# Editing a minibinder against a bacterial four helix bundle protein

The binder covered a mostly helical surface of its target, a bacterial four helix bundle protein, where a strip of nonpolar and aromatic side chains lay between glutamates, arginines and lysines. All structures and outcomes described here were computed, and none was measured.

Target sequence: MTLPNTPEAKVIRNQITKSGTSVEANYREGNRARSKADFKNKIKICESEASETQYWLEVIVEANWLSREKVKPEHGECSELRAIFTSIGKKF

Starting binder sequence: QPRFSLFFRLRMRARLADMALDMAEAGVPFDEIGEIMDRKNERVDRAESREEADALLDRYERELQ

Folding the sequences together gives this model.
């Protein structure tokens, strides 16, 4: 996924990287959970960060930086992530 | 260096997290779950293709049934 080389686009690219890597970091912390409550808290953060990542993809389309078709694969991955994390969070 | 894109890795982590919850609901001790998930994450990360990684995850999900 390639964005324009502008200050505005760079901010959005950086935000996606931050929120996406935060999902991974919090998943790793969840693997060290010692209780269901601890695990649930980490998964809720993963869900929130996945939602933030998807929001930034929507911003990219609204800004006309990429077409909906070009963003659709990544947006779909975020939707799947959110659904799984939401399902896990509801099981507690 | 990650072999897979960020989004693909995160989807694999979400599938593994769902399995970890299933084991916890079945009464598996959390320290044991952590060790199992570490091994599965390492194996999936060594997969040479998305198809191999998906096949591994499909197998792991079946094993919990």

At the start, the binder's first helix ran along this strip, and its second helix met the target between Tyr27 and Lys36. Each variant was made from the template, the best design up to that point, and compared with it. Edits were carried forward only when a variant ranked higher.

## 1. Binder position 30

Changing phenylalanine 30 to tyrosine left the ranking about the same. The phenylalanine, on the second helix, had rested against the target from Ala33 to Lys36. Tyrosine kept the packing at Arg34 and Ser35 and hydrogen-bonded to the Lys36 backbone, apparently an even trade.

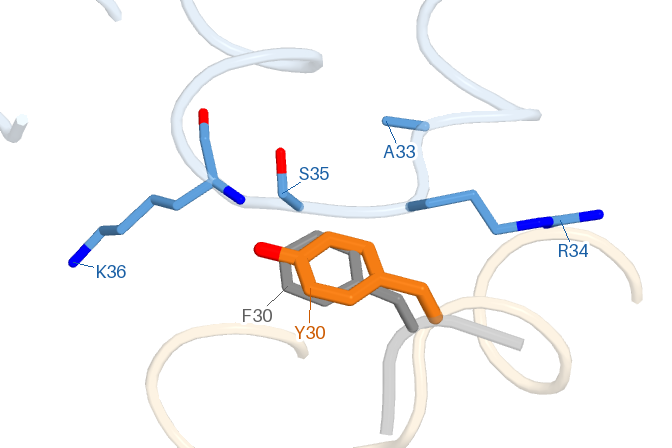
Phenylalanine 30 (gray) to tyrosine (orange), with target Ala33, Arg34, Ser35 and Lys36 in blue. In every panel, a dashed line is a polar contact in that particular model; the description keeps to bonds found in a majority of the models.

## 2. Binder position 16

The edit of leucine 16 to lysine scored below the template. This first-helix leucine had only grazed target Tyr27, yet the variant could not be placed reliably. So light a contact explains little, though a charge may be unwelcome beside the nonpolar strip.

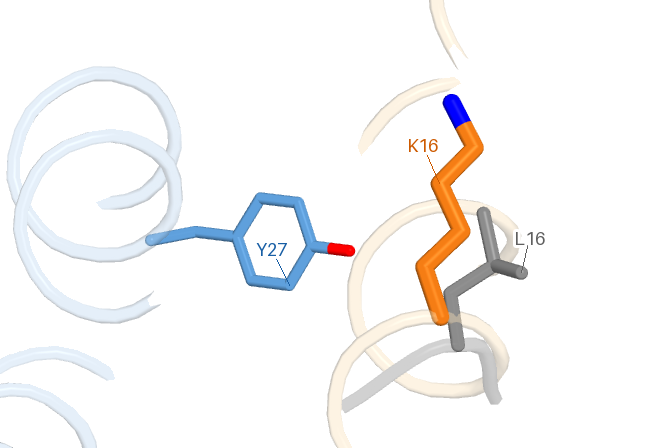
Leucine 16 to lysine, beside target Tyr27.

## 3. Binder position 11

With arginine 11 changed to lysine, the variant ranked about level with the template. Arginine had formed salt bridges with target Glu77 and Glu80. Lysine reached only Glu80, but binder Arg50 picked up Glu77, which may have compensated.

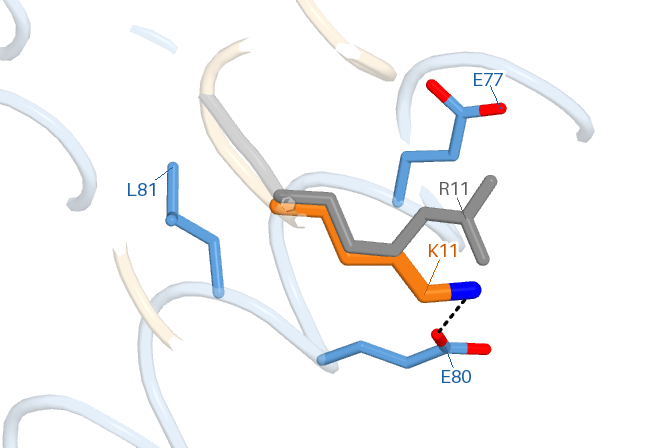
Arginine 11 to lysine, with target Glu77, Glu80 and Leu81.

## 4. Binder position 10

Changing leucine 10 to arginine lowered the ranking. The leucine had nestled among target Gly20, Val23, Glu24 and Leu81, and no dependable pose emerged with arginine. Despite the nearby glutamate, this largely nonpolar site probably could not house a long, charged side chain.

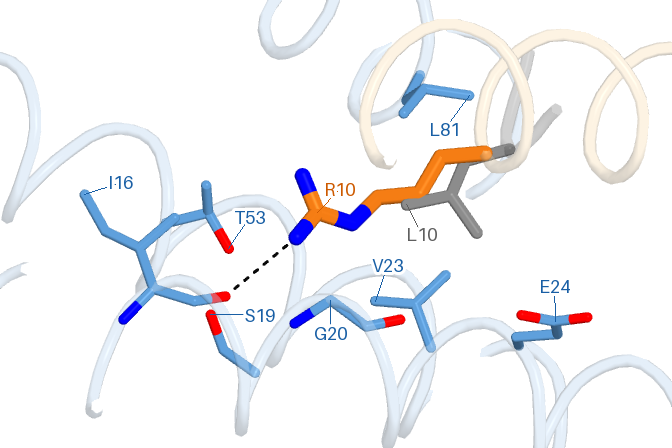
Leucine 10 to arginine, near target Gly20, Val23, Glu24 and Leu81.

## 5. Binder position 24

The edit of alanine 24 to serine made no real difference to the ranking. Both residues, late in the first helix, only brushed target Lys36. Binder Leu21 lost its contact with target Phe39 at no evident cost.

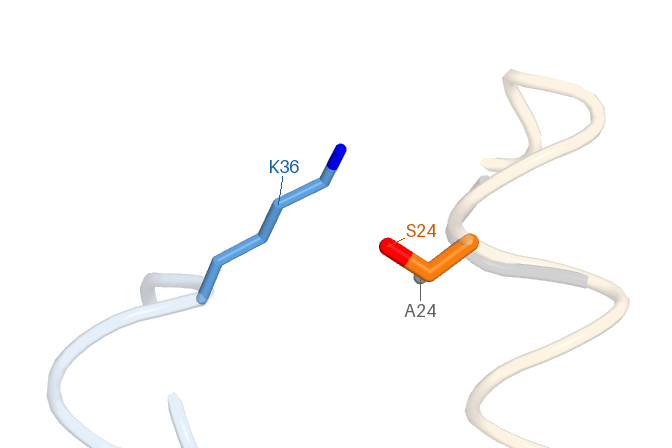
Alanine 24 to serine, beside target Lys36.

## 6. Binder position 24

Taking alanine 24 to glycine gave a variant that ranked lower. Its placement was uncertain, which the alanine's faint contact with target Lys36 hardly explains. Since serine was tolerated, glycine's flexibility may have destabilized the helix.

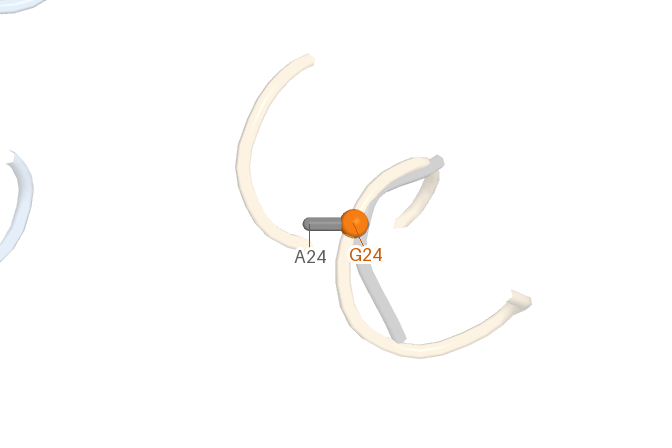
Alanine 24 to glycine, with no target residue near enough to draw.

## 7. Binder positions 7, 11, 30 and 41

This variant combined phenylalanine 7 to threonine, arginine 11 to leucine, phenylalanine 30 to leucine and asparagine 41 to serine. It scored above the template and replaced it.

Binder Thr7 stayed against target Glu74 and Glu77, exchanging Thr53 and Cys78 for Leu57. Binder Leu11 gave up the arginine's salt bridges and lay against target Glu80 and Leu81, while a backbone hydrogen bond linked binder Phe8 to target Glu77. On the second helix, Leu30 met target Ser35 and Phe39, and Ser41 preserved the hydrogen bond to target Tyr27. The new nonpolar contacts may have helped, but no single edit can be credited.

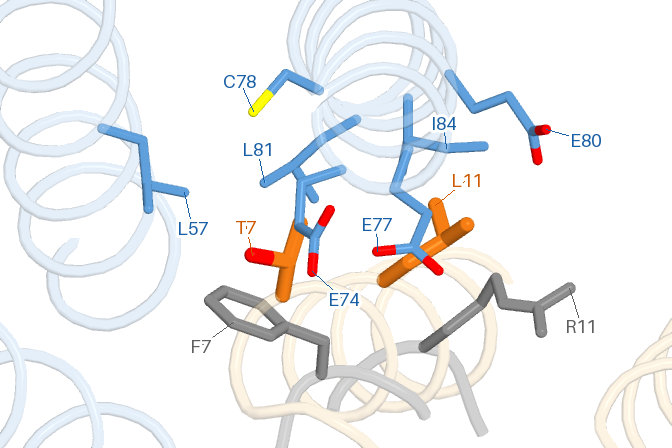
Phenylalanine 7 to threonine and arginine 11 to leucine, near target Leu57, Glu74, Glu77, Glu80 and Leu81.

## 8. Binder position 22

Lengthening aspartate 22 to glutamate put the variant below the new template. Either acid formed a salt bridge with target Lys91, and binder Leu10 regained contact with target Gly20, so the contacts did not explain the drop.

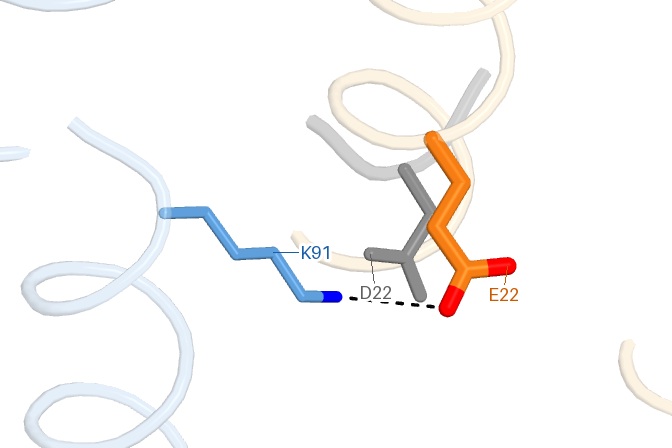
Aspartate 22 to glutamate, beside target Lys91.

## 9. Binder position 25

Shortening glutamate 25 to aspartate left the ranking essentially unchanged. Glutamate had paired with target Lys40, whereas aspartate paired with Lys36 as well, and binder Asp45 regained target Arg28. Exposed salt bridges compete with water, which may be why they added little.

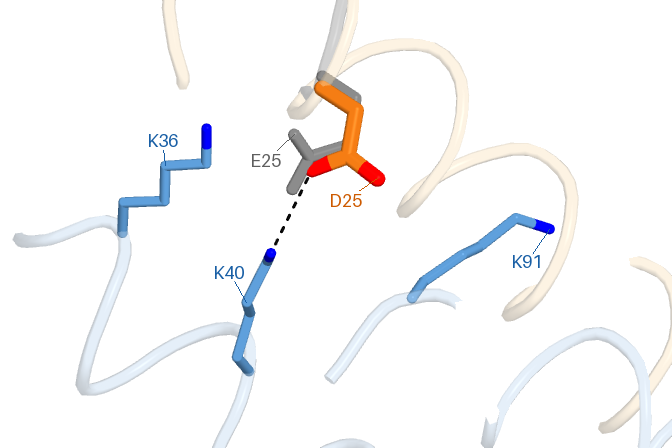
Glutamate 25 to aspartate, with target Lys36, Lys40 and Lys91.

## 10. Binder position 34

The change of glycine 34 to tyrosine scored far below the template. The glycine, on the second helix, had just reached target Asn31, and the variant had no convincing pose. There was probably too little room for a ring where this helix passed the target.

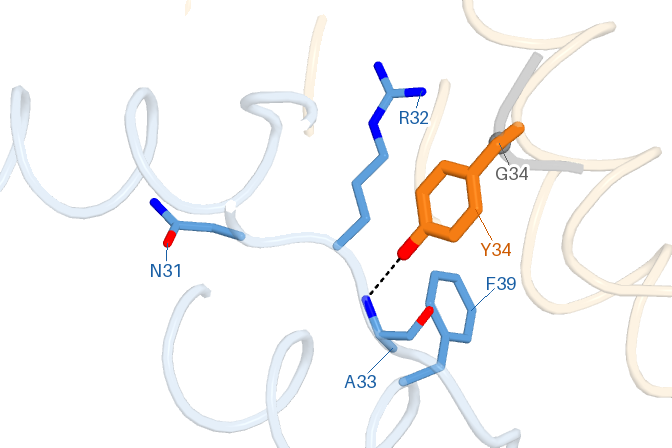
Glycine 34 to tyrosine, with target Asn31, Arg32, Ala33 and Phe39.

## 11. Binder positions 11, 14, 17 and 38

Together, leucine 11 to valine, alanine 14 to lysine, alanine 17 to phenylalanine and aspartate 38 to isoleucine ranked far lower. No reliable complex was predicted. In the template, Leu11 had touched target Glu80 and Leu81, Ala14 target Ile84, and Ala17 target Tyr27 and Ile43, while Asp38 paired with target Arg32. Crowding at the alanines, a buried charge or the lost salt bridge could each have contributed.

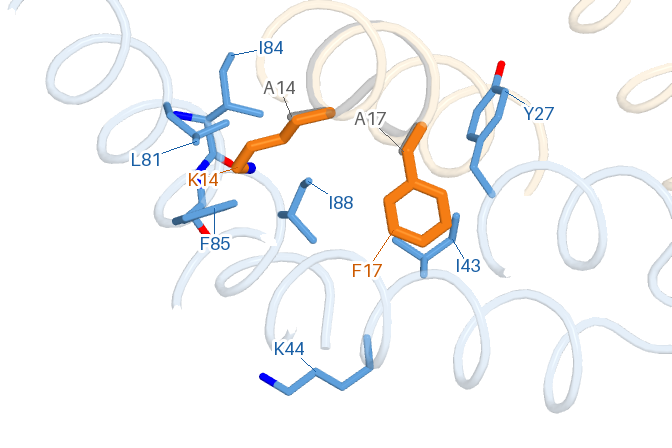
Alanine 17 to phenylalanine and alanine 14 to lysine, overlaid on the template's pose near target Tyr27, Ile43, Ile84 and Phe85.

## 12. Binder position 13

With arginine 13 changed to phenylalanine, the variant ranked higher and became the template. Arginine had formed a salt bridge with target Glu24 but also sat near the positive charge of target Arg28. Phenylalanine kept the packing against target Glu24 and Tyr27, and relief from repulsion plausibly outweighed the lost bridge. Binder Asp45 now paired with Arg28, and binder Met37 gained a backbone hydrogen bond to Tyr27, although binder Ala17 lost touch with that ring.

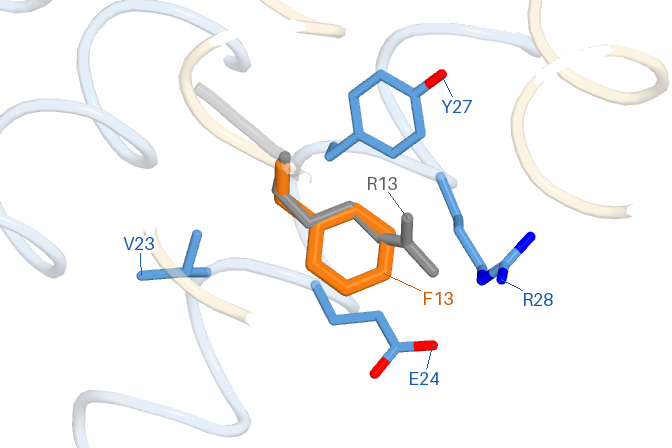
Arginine 13 to phenylalanine, with target Val23, Glu24, Tyr27 and Arg28.

## 13. Binder positions 7, 11, 17 and 25

A variant carrying threonine 7 to alanine, leucine 11 to aspartate, alanine 17 to serine and glutamate 25 to arginine scored far below the template. It could not be positioned with confidence. Binder Thr7 had touched target Leu57 and Glu77, and binder Ala17 target Ile43. Repulsion is a possible cause, though not isolated: aspartate replaced a leucine lying against target Glu80 and Leu81, and arginine replaced the partner of target Lys40.

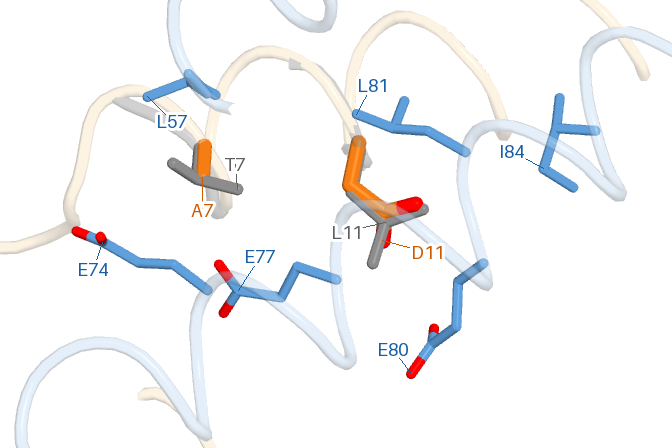
Threonine 7 to alanine and leucine 11 to aspartate, overlaid on the template's pose near target Leu57, Glu77, Glu80 and Leu81.

## 14. Binder position 21

The edit of leucine 21 to serine scored far above the template and was carried forward. Leucine had lain against target Lys40, Ile88, Lys91 and Phe92. Serine fitted against target Phe39, Ile88 and Phe92 and hydrogen-bonded to Lys91.

Near the binder's amino terminus, Ser5 and Thr7 gained hydrogen bonds to target Glu77, while Leu10 left target Thr53 and Leu81. These distant shifts suggest that the smaller side chain let the whole first helix settle differently.

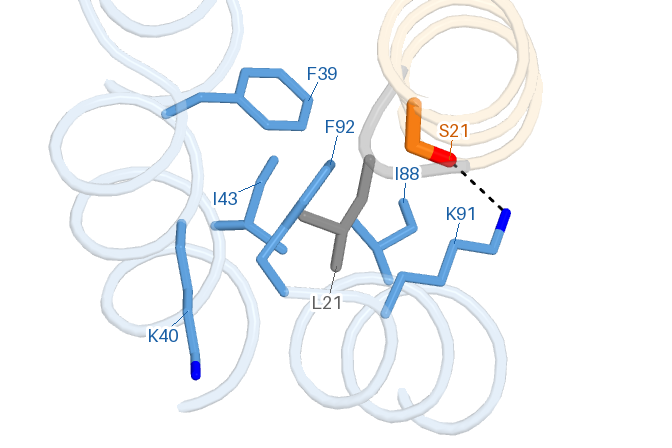
Leucine 21 to serine, near target Phe39, Ile88, Lys91 and Phe92.

## 15. Binder positions 9, 25, 30 and 37

Combining arginine 9 to glutamine, glutamate 25 to arginine, leucine 30 to alanine and methionine 37 to isoleucine sent the ranking far lower. The pose became uncertain. Previously, binder Arg9 had paired with target Glu24, Glu25 had leaned on target Lys91, Leu30 had covered target Arg34 and Ser35, and Met37 had skimmed target Tyr27 and Asn31. Arginine at 25 would again lie near target lysines, but its share of the loss is unknown.

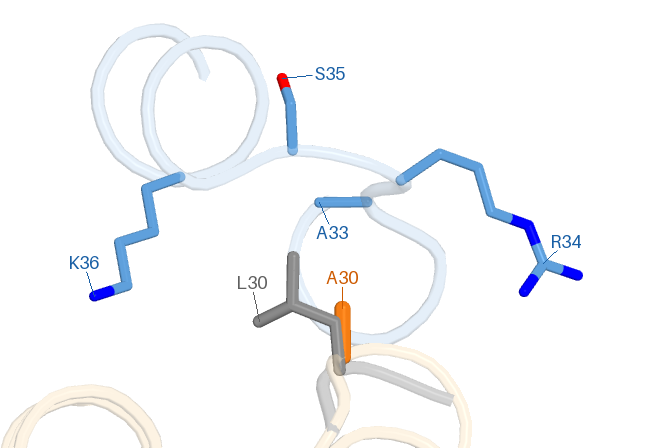
Leucine 30 to alanine, overlaid on the template's pose beside target Ala33, Arg34, Ser35 and Lys36.

## 16. Binder position 42

Changing glutamate 42 to aspartate produced roughly a tie with the template. The glutamate, on the second helix, had no consistent partner on the target. The new aspartate and binder Asp38 both paired with target Arg28, so extra salt bridges once more brought no clear gain.

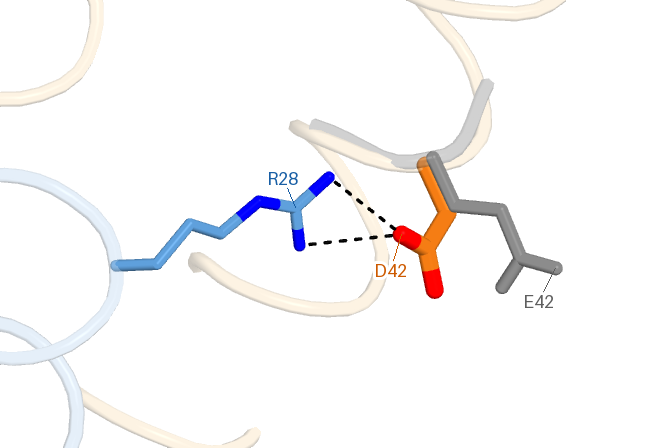
Glutamate 42 to aspartate, beside target Arg28.

## 17. Binder position 6

The variant changing leucine 6 to methionine ranked higher and took over as the template. Leucine had touched target Ile16 and Gly20. Methionine touched only Gly20, while binder Leu10 regained target Glu24. An unbranched, flexible side chain may have eased the local fit, although the contacts offered no firm explanation.

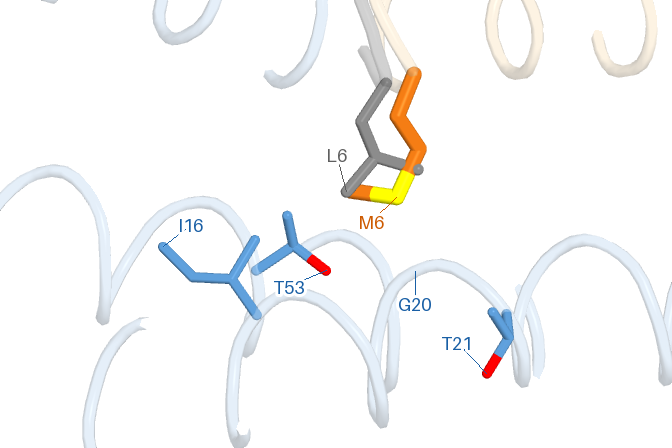
Leucine 6 to methionine, with target Ile16, Gly20, Thr21 and Thr53.

## 18. Binder position 24

Enlarging alanine 24 to valine scored about the same as the template. A backbone hydrogen bond to target Lys36 gave way to packing against target Lys36, Phe39 and Phe92. Binder Phe13 reached target Arg28, but binder Leu10 lost target Glu24, so gains and losses may have cancelled.

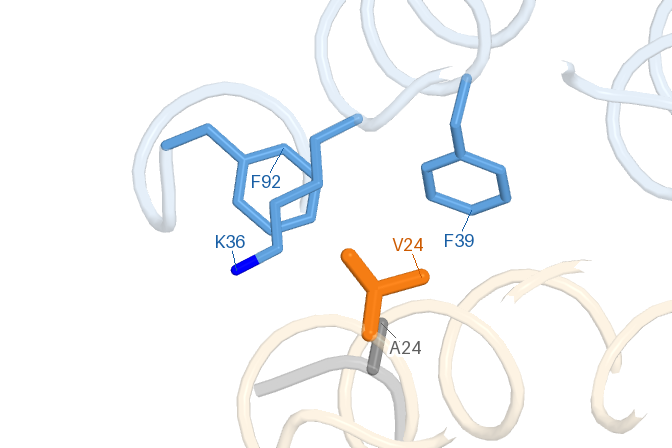
Alanine 24 to valine, with target Lys36, Phe39 and Phe92.

## 19. Binder positions 5, 8, 11 and 14

The combination of serine 5 to valine, phenylalanine 8 to arginine, leucine 11 to phenylalanine and alanine 14 to methionine ranked far lower. Binder Phe11 retained target Glu80 and Leu81, and binder Met14 added target Val23, Cys46 and Ala50 to the alanine's contacts. However, the hydrogen bonds from binder positions 5, 7 and 8 to target Glu77 disappeared. The added packing may have displaced the helix from these bonds, but the edits' effects could not be separated.

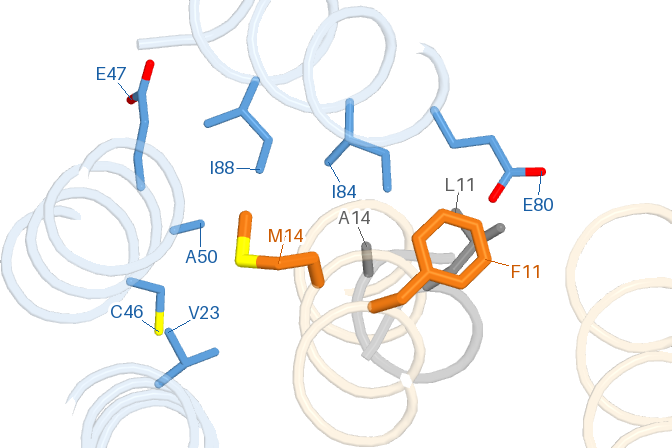
Alanine 14 to methionine and leucine 11 to phenylalanine, near target Val23, Cys46, Ala50, Glu80 and Ile84.

## The final design

Variant 17 was the best overall and ranked far higher than the start, with a confidently predicted interface. Its retained edits gave it Met6, Thr7, Leu11, Phe13, Ser21, Leu30 and Ser41.

Final binder sequence: QPRFSMTFRLLMFARLADMASDMAEAGVPLDEIGEIMDRKSERVDRAESREEADALLDRYERELQ

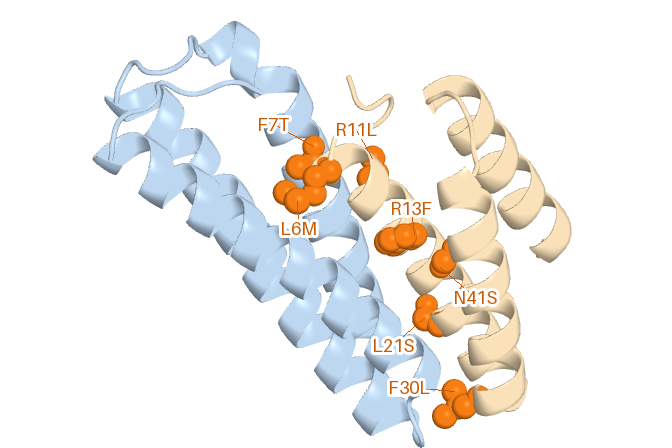
The final complex, with the target pale blue, the binder pale orange and side chains that differ from the start as orange spheres.

## What this target wants from a binder

The predictions favored a first helix with a largely nonpolar face: methionine at 6 over target Gly20, leucine at 10 against target Val23, and phenylalanine at 13 and leucine at 16 beside target Tyr27. Leucine at 11 and alanines at 14 and 17 completed this face, though the evidence for them came from combined edits. The largest single-edit gain came from a small, polar serine at 21, beside target Phe39 and Lys91.

Around that face, the favored design hydrogen-bonded to target Glu77 through Ser5, Thr7 and the Phe8 backbone, and paired with target Lys91 through position 22, where aspartate outranked glutamate. Its second helix offered Ser41 to target Tyr27, and Asp38 and Asp45 to target Arg32 and Arg28.

The predictions disfavored positive side chains at binder positions 10, 13 and 16, glycine at 24 and a bulky ring at 34. Combined edits also cast doubt on an acid at 11, large residues at 14 and 17, and arginine at 25. Simply adding salt bridges or packing contacts did not reliably improve predicted binding.